The target was a 3'-5' exonuclease, possibly a single domain of it.

Target sequence: MILDTDYITENGKPVIRVFKKENGEFKIEYDRTFEPYFYALLKDDSAIEDVKKVTAKRHGTVVKVKRAEKVQKKFLGRPIEVWKLYFNHPQDVPAIRDRIRAHPAVVDIYEYDIPFAKRYLIDKGLIPAEGDEELT

Starting minibinder sequence: SNTVPASLAREMLRILMTELLRNNRKLFRELAQGRGEREAKEFIRRVLPDRNLSDQQVDIVAYHLRKLARRLQ

In silico complex, binder last:
């Protein structure tokens, strides 16, 4: 039974923590591989390398797209090809998203506002326990 | 170890919350607001030195201490 998720930062990198209760025990699991991301719709796929050159700053650190992956997503039941843009840290997303949205080749961006630990739950198909957790 | 028996966790939380409310109200308020995890882990080790908790077990106890603090504020 999953109680909750959050994340911590280790050496500048995000780590998902999953808190569980199983067989009368509280348990913790760590995921160091999950990456923050959002989606961008481009006017033309050939612009992806220019979009990846967009930078921003976060407390003196340069923020940029870590990697990009072309994927299919449904919008109102219709499949549309978009670019999944990955970042090094969850705080990179609010630092750079407006600059990427403003790029001339970018039509729009999507799912840039989902909290990182909730993104994990959604993507892994996990449902936290509701209302029945006991600490007594 | 990355687990703590729930009954043992409740016993530790009772001790920790008593000490928190008596002797560290500032940390209590920080935890209730979702802050102070590093300080909570130091507090857990200071109050319960004989339990020899692993780093993972301290993370579990700190999580539940924060949840309890939020419930009690």

All structures and binding outcomes here were computed, not measured.

In the p.Thr3His/p.Pro5Arg/p.Tyr63Phe variant, the binder's predicted hold on the target was far weaker, with no reliable placement. Binder Thr3 had hydrogen-bonded to target Glu25, Pro5 had grazed the target, and Tyr63, in helix 4, had rested against target Asp4 and Phe19. Lost hydroxyl groups or extra bulk could have been responsible. The starting design remained the running best.

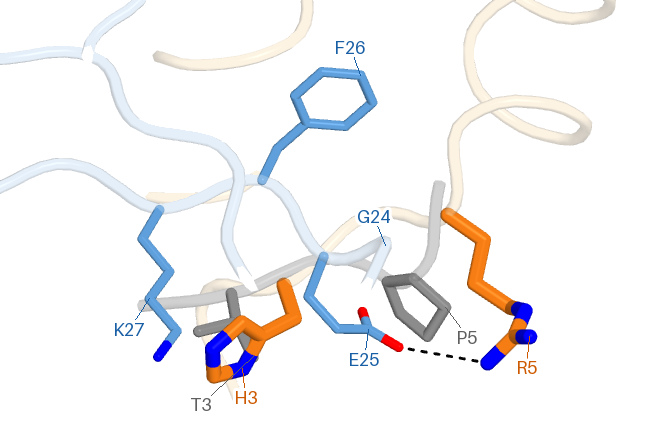
p.Thr3His/p.Pro5Arg beside target Glu25 and Lys27, with old side chains gray, new ones orange and target residues blue. Here and below, any dashes link polar atoms that lie close in one sampled model; some don't hold up in repeat predictions, and the text doesn't count them.

Binding was examined for p.Val4Phe/p.Pro5Met/p.Arg71Lys, and the predicted result was a large loss, with no trustworthy pose. Binder Val4, in strand 1, had formed a backbone hydrogen bond with target Phe26, whereas Arg71 had no lasting contact. Larger side chains at positions 4 and 5 may have disturbed the strand pairing.

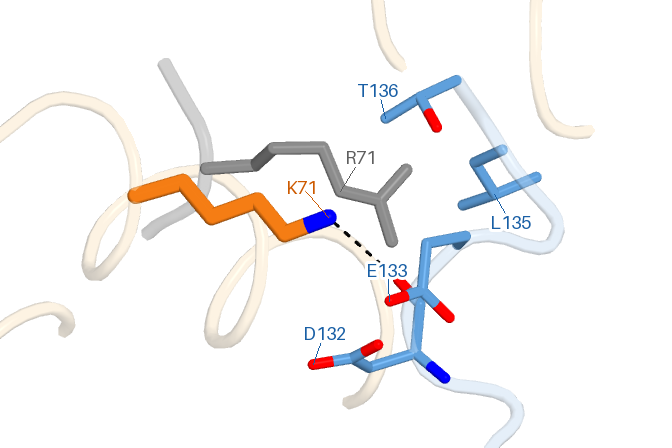
p.Arg71Lys near target Asp132, Glu133 and Leu135.

Set against the running best, p.Asp59Arg/p.Ile60Met/p.Tyr63Trp was predicted to bind far more weakly and could not be placed with confidence. Binder Asp59 had formed a salt bridge with target Arg17 and a hydrogen bond with Tyr30, while binder Ile60 lay against target Phe26, Lys27 and Ile28. Charge reversal beside Arg17 was a plausible cause, as was reshaping the hydrophobic face at positions 60 and 63.

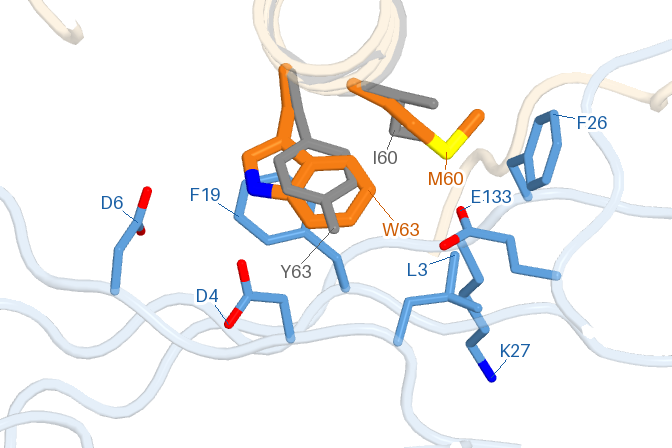
p.Ile60Met/p.Tyr63Trp overlaid on the earlier pose, near target Asp4, Phe19 and Phe26.

It seemed that p.His64Tyr/p.Lys67Gln was largely inconsequential for predicted binding. Binder His64 had touched target Phe26, and the larger tyrosine also reached Leu3 and Leu135, while binder position 67 lost only glancing contacts. Binder Arg71 gained a hydrogen bond to the backbone of target Asp132, but binder Asp59 lost its salt bridge. These changes may have cancelled out, and the pair was not kept.

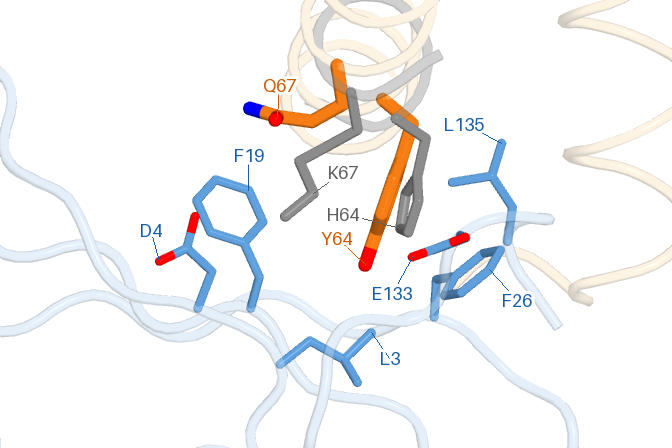
p.His64Tyr/p.Lys67Gln near target Leu3, Phe26 and Leu135.

The effect of p.Pro5Ser/p.Ala6Val on predicted binding was positive. Binder Ser5, like the proline, only brushed the target. In helix 1, binder Val6 kept alanine's backbone hydrogen bond to target Gly24 and extended its packing from Phe26 to Gly24 and Glu25. The branched side chain probably fitted this turn more snugly, though serine may have contributed. This design became the running best.

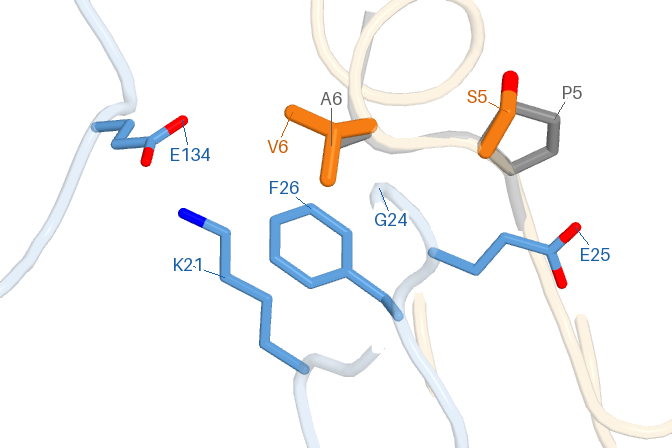
p.Pro5Ser/p.Ala6Val beside target Gly24, Glu25 and Phe26.

Under p.Leu13Met/p.Glu19Lys/p.Gln56Pro, the modelled interface became far stronger. The contacts did little to explain it: binder position 13 still touched target Leu135, position 19 stayed clear, and position 56 still lay against target Tyr30. Elsewhere, binder Ala9 reached target Leu135, Asp59 lost touch with target Ile28, and Lys41 approached the like-charged target Arg17. Proline may have steadied the start of helix 4, but its share was unknown. All three substitutions were carried forward.

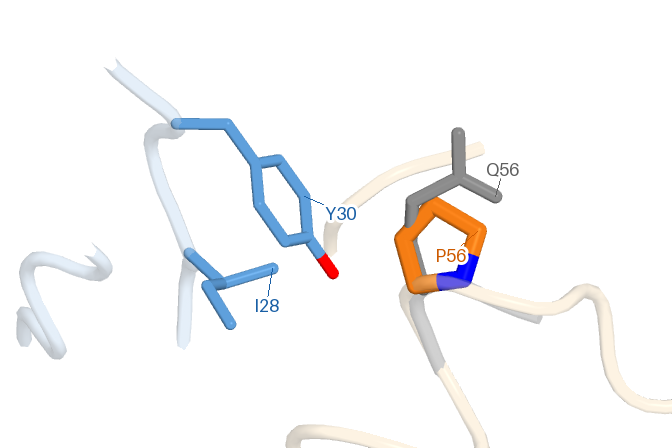
p.Gln56Pro beside target Ile28 and Tyr30.

In the p.Pro56Lys/p.Arg66Phe variant, the binder's computed grip was much weaker, and its placement was uncertain. The design replaced the proline resting on target Tyr30 and removed binder Arg66's salt bridge to target Asp6. Phenylalanine also removed a positive charge near target Arg17, but any relief was apparently insufficient.

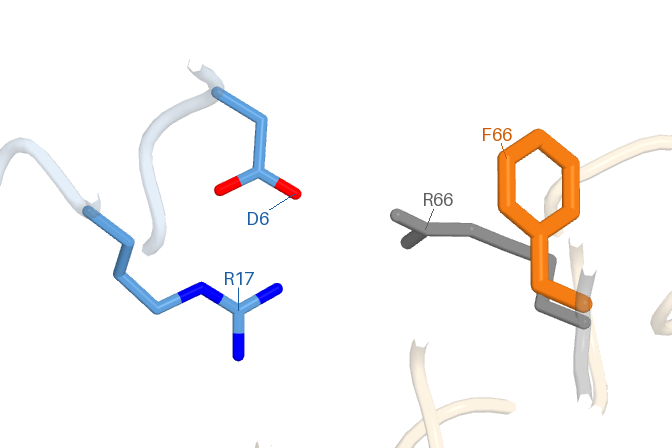
p.Arg66Phe overlaid on the earlier pose, near target Asp6 and Arg17.

When p.Pro56Leu/p.His64Arg was examined, the result was a large predicted loss relative to the running best. Binder Leu56 still touched target Tyr30, and Arg64 still touched target Phe26 and Leu135. However, binder Asn2 lost its backbone pairing with target Ile28, and binder Ala9 and Arg10 left target Leu135, suggesting that the binder sat less well overall.

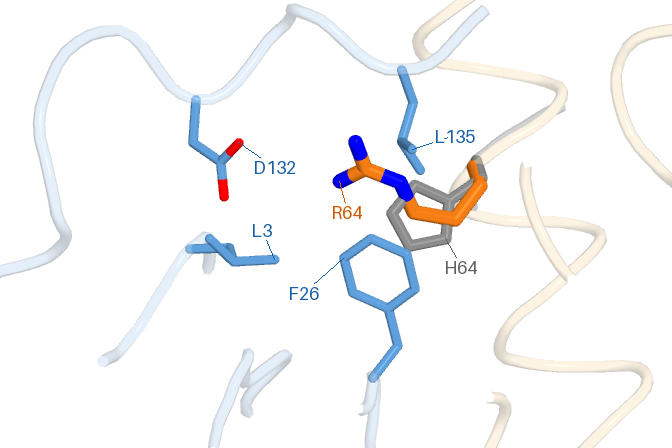
p.His64Arg near target Leu3, Phe26 and Leu135.

Compared with the running best, p.Arg66Tyr was expected to bind far more weakly, and no dependable pose emerged. This lone substitution showed that binder Arg66 mattered in the prediction. Tyrosine can donate a hydrogen bond but has no positive charge, so the likely cost was the salt bridge to target Asp6.

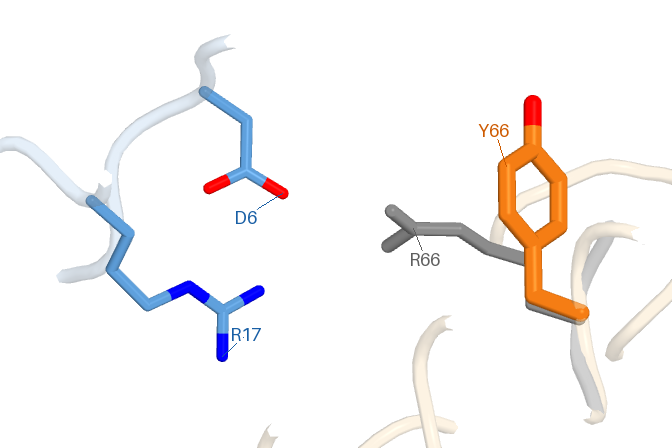
p.Arg66Tyr overlaid on the earlier pose, near target Asp6 and Arg17.

Placed in the running best, p.Val4Lys/p.Asp55Tyr/p.Asp59Asn appeared highly unfavorable to predicted binding, leaving the pose unresolved. Binder Asp55 had only skimmed target Tyr30. Asn59 kept aspartate's size without the charge that paired with target Arg17, and Lys4 replaced a good strand-forming residue opposite target Phe26. Either could have hurt.

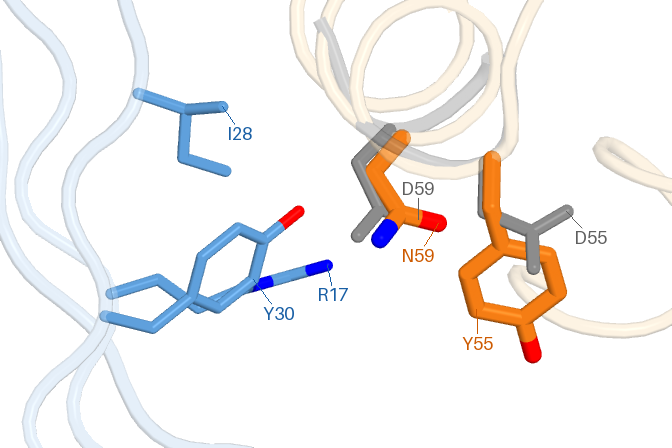
p.Asp55Tyr/p.Asp59Asn overlaid on the earlier pose, near target Arg17, Ile28 and Tyr30.

The computed effect of p.Arg10Leu/p.Arg66Tyr/p.Arg71Leu on binding was strongly negative, with no convincing complex. In the running best, binder Arg10 lay against target Leu135, and Arg71 formed a salt bridge with target Glu134. Since p.Arg66Tyr had been as damaging alone, little could be learned about the leucines.

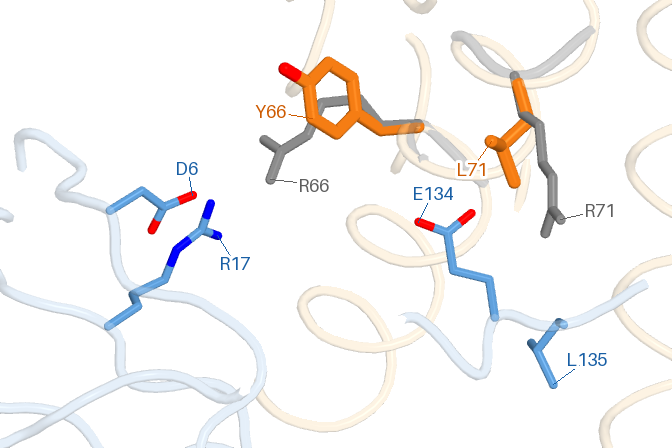
p.Arg66Tyr/p.Arg71Leu overlaid on the earlier pose, near target Asp6, Arg17 and Glu134.

Under p.Val6Gln/p.Asp59Ser, the predicted interface became far weaker, and the binder found no settled position. Binder Val6 had fitted against target Gly24 and Phe26, where a longer, polar glutamine might sit poorly. Binder Ser59, short and neutral, could not reproduce the salt bridge to target Arg17.

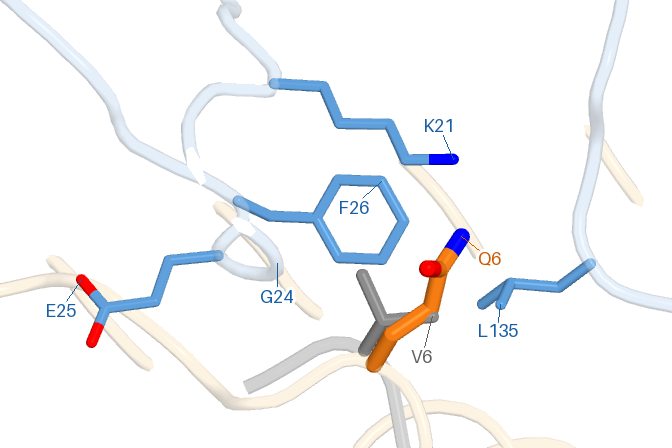
p.Val6Gln overlaid on the earlier pose, near target Gly24, Glu25 and Phe26.

With p.Val4Ala/p.Ser5Leu/p.Ile60Val, the binder's modelled hold was much weaker and its pose unreliable. Binder position 5 had hardly met the target. Alanine favors strands less than valine and may have loosened the pairing with target Phe26, while the shorter binder Val60 may have left a gap over target Phe26, Lys27 and Ile28.

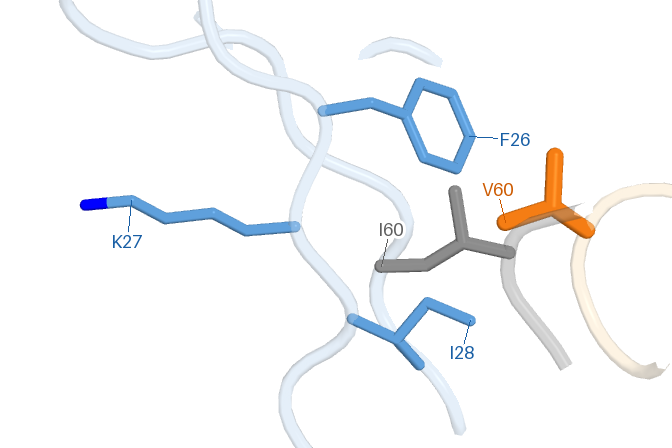
p.Ile60Val beside target Phe26, Lys27 and Ile28.

Binding was assessed for p.Asn2Ser/p.Glu37Lys/p.His64Tyr, and the prediction was a large loss. Binder Ser2 kept the backbone pairing with target Ile28 but lacked asparagine's side-chain hydrogen bond there and its contact with Lys27. In helix 3, binder Lys37 turned a salt bridge with target Arg17 into a like-charge encounter, and binder Pro56 left target Tyr30. Binder Tyr64 again reached target Leu3; its earlier appearance in a neutral design pointed suspicion at the other substitutions.

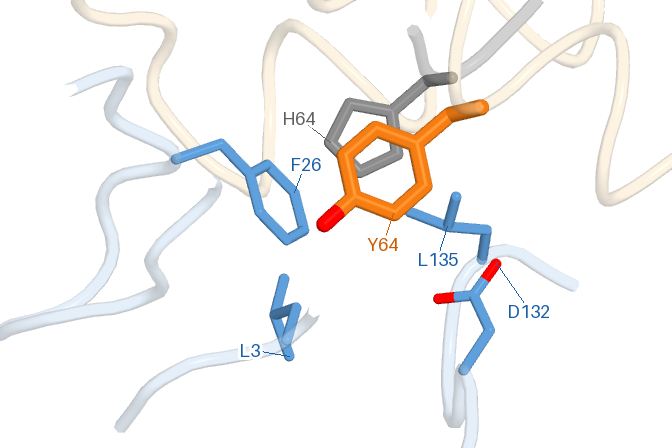
p.His64Tyr near target Leu3, Phe26 and Leu135.

Against the running best, p.Asp59Glu was predicted to bind far more weakly, with no credible pose. The charge was preserved and the side chain grew by just one methylene. Binder position 59 therefore seemed to need aspartate's particular reach to engage target Arg17 and Tyr30 together.

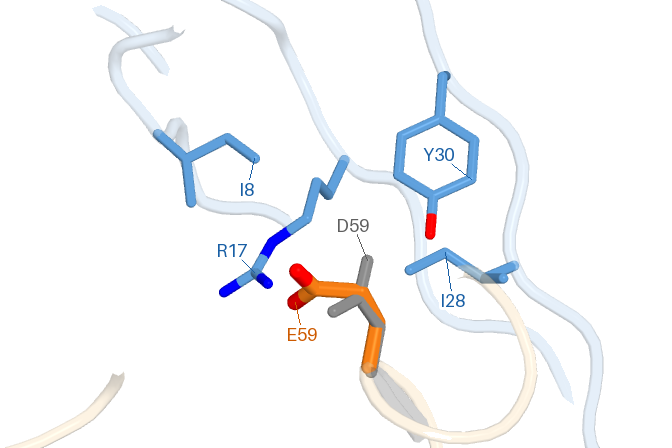
p.Asp59Glu overlaid on the earlier pose, near target Arg17, Ile28 and Tyr30.

It seemed that p.Leu68Gln was favorable to predicted binding. Binder Leu68, in helix 4, had grazed target Thr136, and glutamine made no persistent contact. Binder Ala9, Arg10 and His64 let go of target Leu135, while binder Val6 regained target Glu25 and binder Asp59 regained target Ile28. The benefit was probably indirect, perhaps a better seating on the target's strands. This design became the running best.

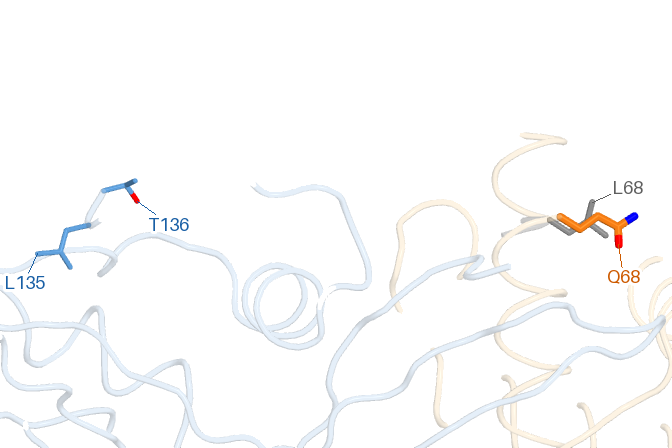
p.Leu68Gln near target Leu135 and Thr136.

The effect of p.Asn2Glu/p.Val4Gln/p.Val6Arg on modelled binding was sharply negative, and the binder could not be reliably positioned. Binder Asn2, Val4 and Val6 had hydrogen-bonded to the backbones of target Ile28, Phe26 and Gly24, respectively. Long polar side chains may have disrupted that close pairing.

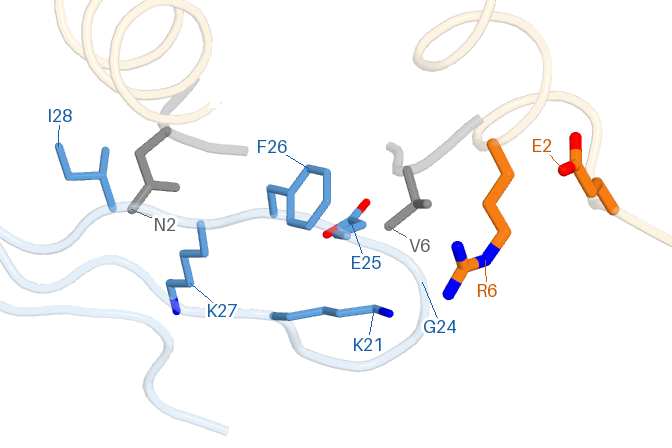
p.Asn2Glu/p.Val6Arg overlaid on the earlier pose, along target Gly24 to Ile28.

Under p.Glu37Val/p.Ile60Leu/p.Arg66Glu, the computed interface became far weaker, and the pose shifted. Binder Val37 and Glu66 lost the salt bridges to target Arg17 and Asp6, respectively, and binder Leu60 touched target Phe26 and Ile28 but not Lys27. The binder's N-terminal segment also lost some packing on target Glu25 and Lys27. The broken charge pairs were the likeliest cause.

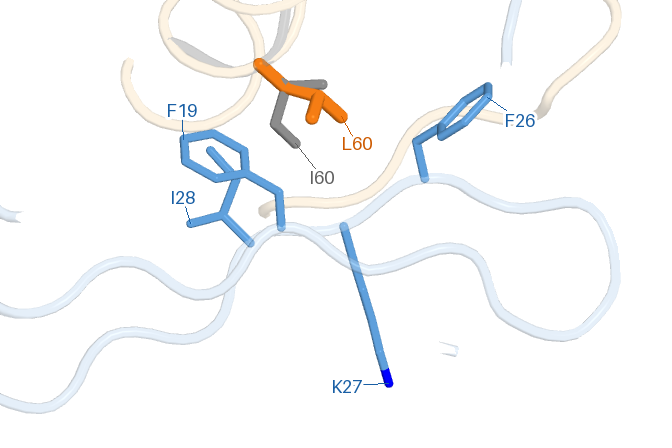
p.Ile60Leu near target Phe26, Lys27 and Ile28, with the old binder laid onto the new pose.

In the p.Asn2Asp/p.Pro56Asn variant, the binder's predicted hold was weaker. Binder Asp2 lost the hydrogen bonds to target Ile28, Asn56 only brushed target Ile28 and Tyr30, and Asp59 lost its salt bridge. Aspartate lacks asparagine's side-chain hydrogen-bond donor, which may have mattered. Renewed contact of binder Arg10 and His64 with target Leu135 did not compensate.

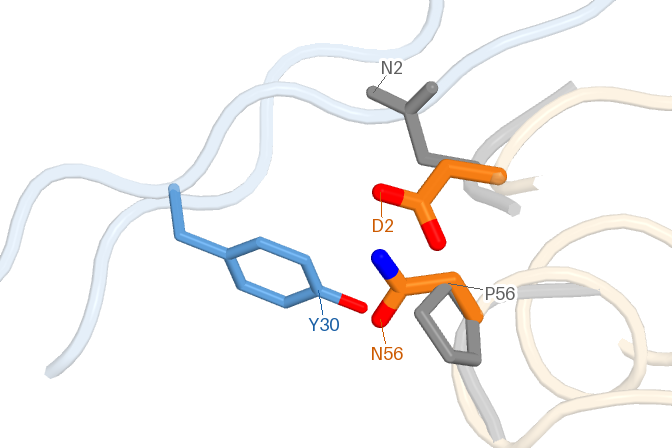
p.Asn2Asp/p.Pro56Asn with target Tyr30, the old binder laid onto the new pose.

The overall best design carried p.Pro5Ser/p.Ala6Val/p.Leu13Met/p.Glu19Lys/p.Gln56Pro/p.Leu68Gln. It had a confidently modelled interface and was predicted to bind far better than the start.

Final sequence: SNTVSVSLAREMMRILMTKLLRNNRKLFRELAQGRGEREAKEFIRRVLPDRNLSDPQVDIVAYHLRKQARRLQ

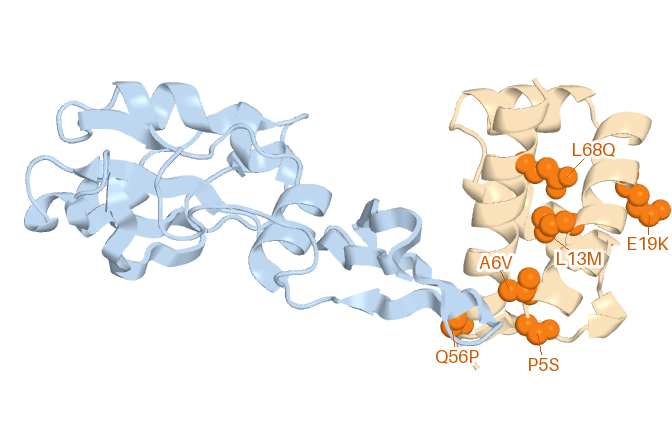
The whole final complex, with the target pale blue, the binder pale orange and side chains that differ from the start as orange spheres.

The predictions favored a binder that paired its backbone with target Gly24, Phe26 and Ile28, using a hydrogen-bonding Asn2 and compact, branched Val4 and Val6. They also favored hydrophobic and ring side chains over the target's strands: binder Ile60 on target Phe26 to Ile28, Pro56 on target Tyr30, Tyr63 on target Leu3, Asp4 and Phe19, and Ala9 and His64 on target Phe26. Most of these preferences rested on combined substitutions.

The clearest evidence concerned binder Asp59, facing target Arg17 and Tyr30, and binder Arg66, facing target Asp6; binder Glu37 gave target Arg17 another acidic partner. The predictions argued against removing or reversing these charges, lengthening Asp59, or placing long side chains at binder positions 4 and 6. Polar glutamine was preferred to leucine at binder position 68, and extra contact with target Leu135 was no reliable route to tighter predicted binding.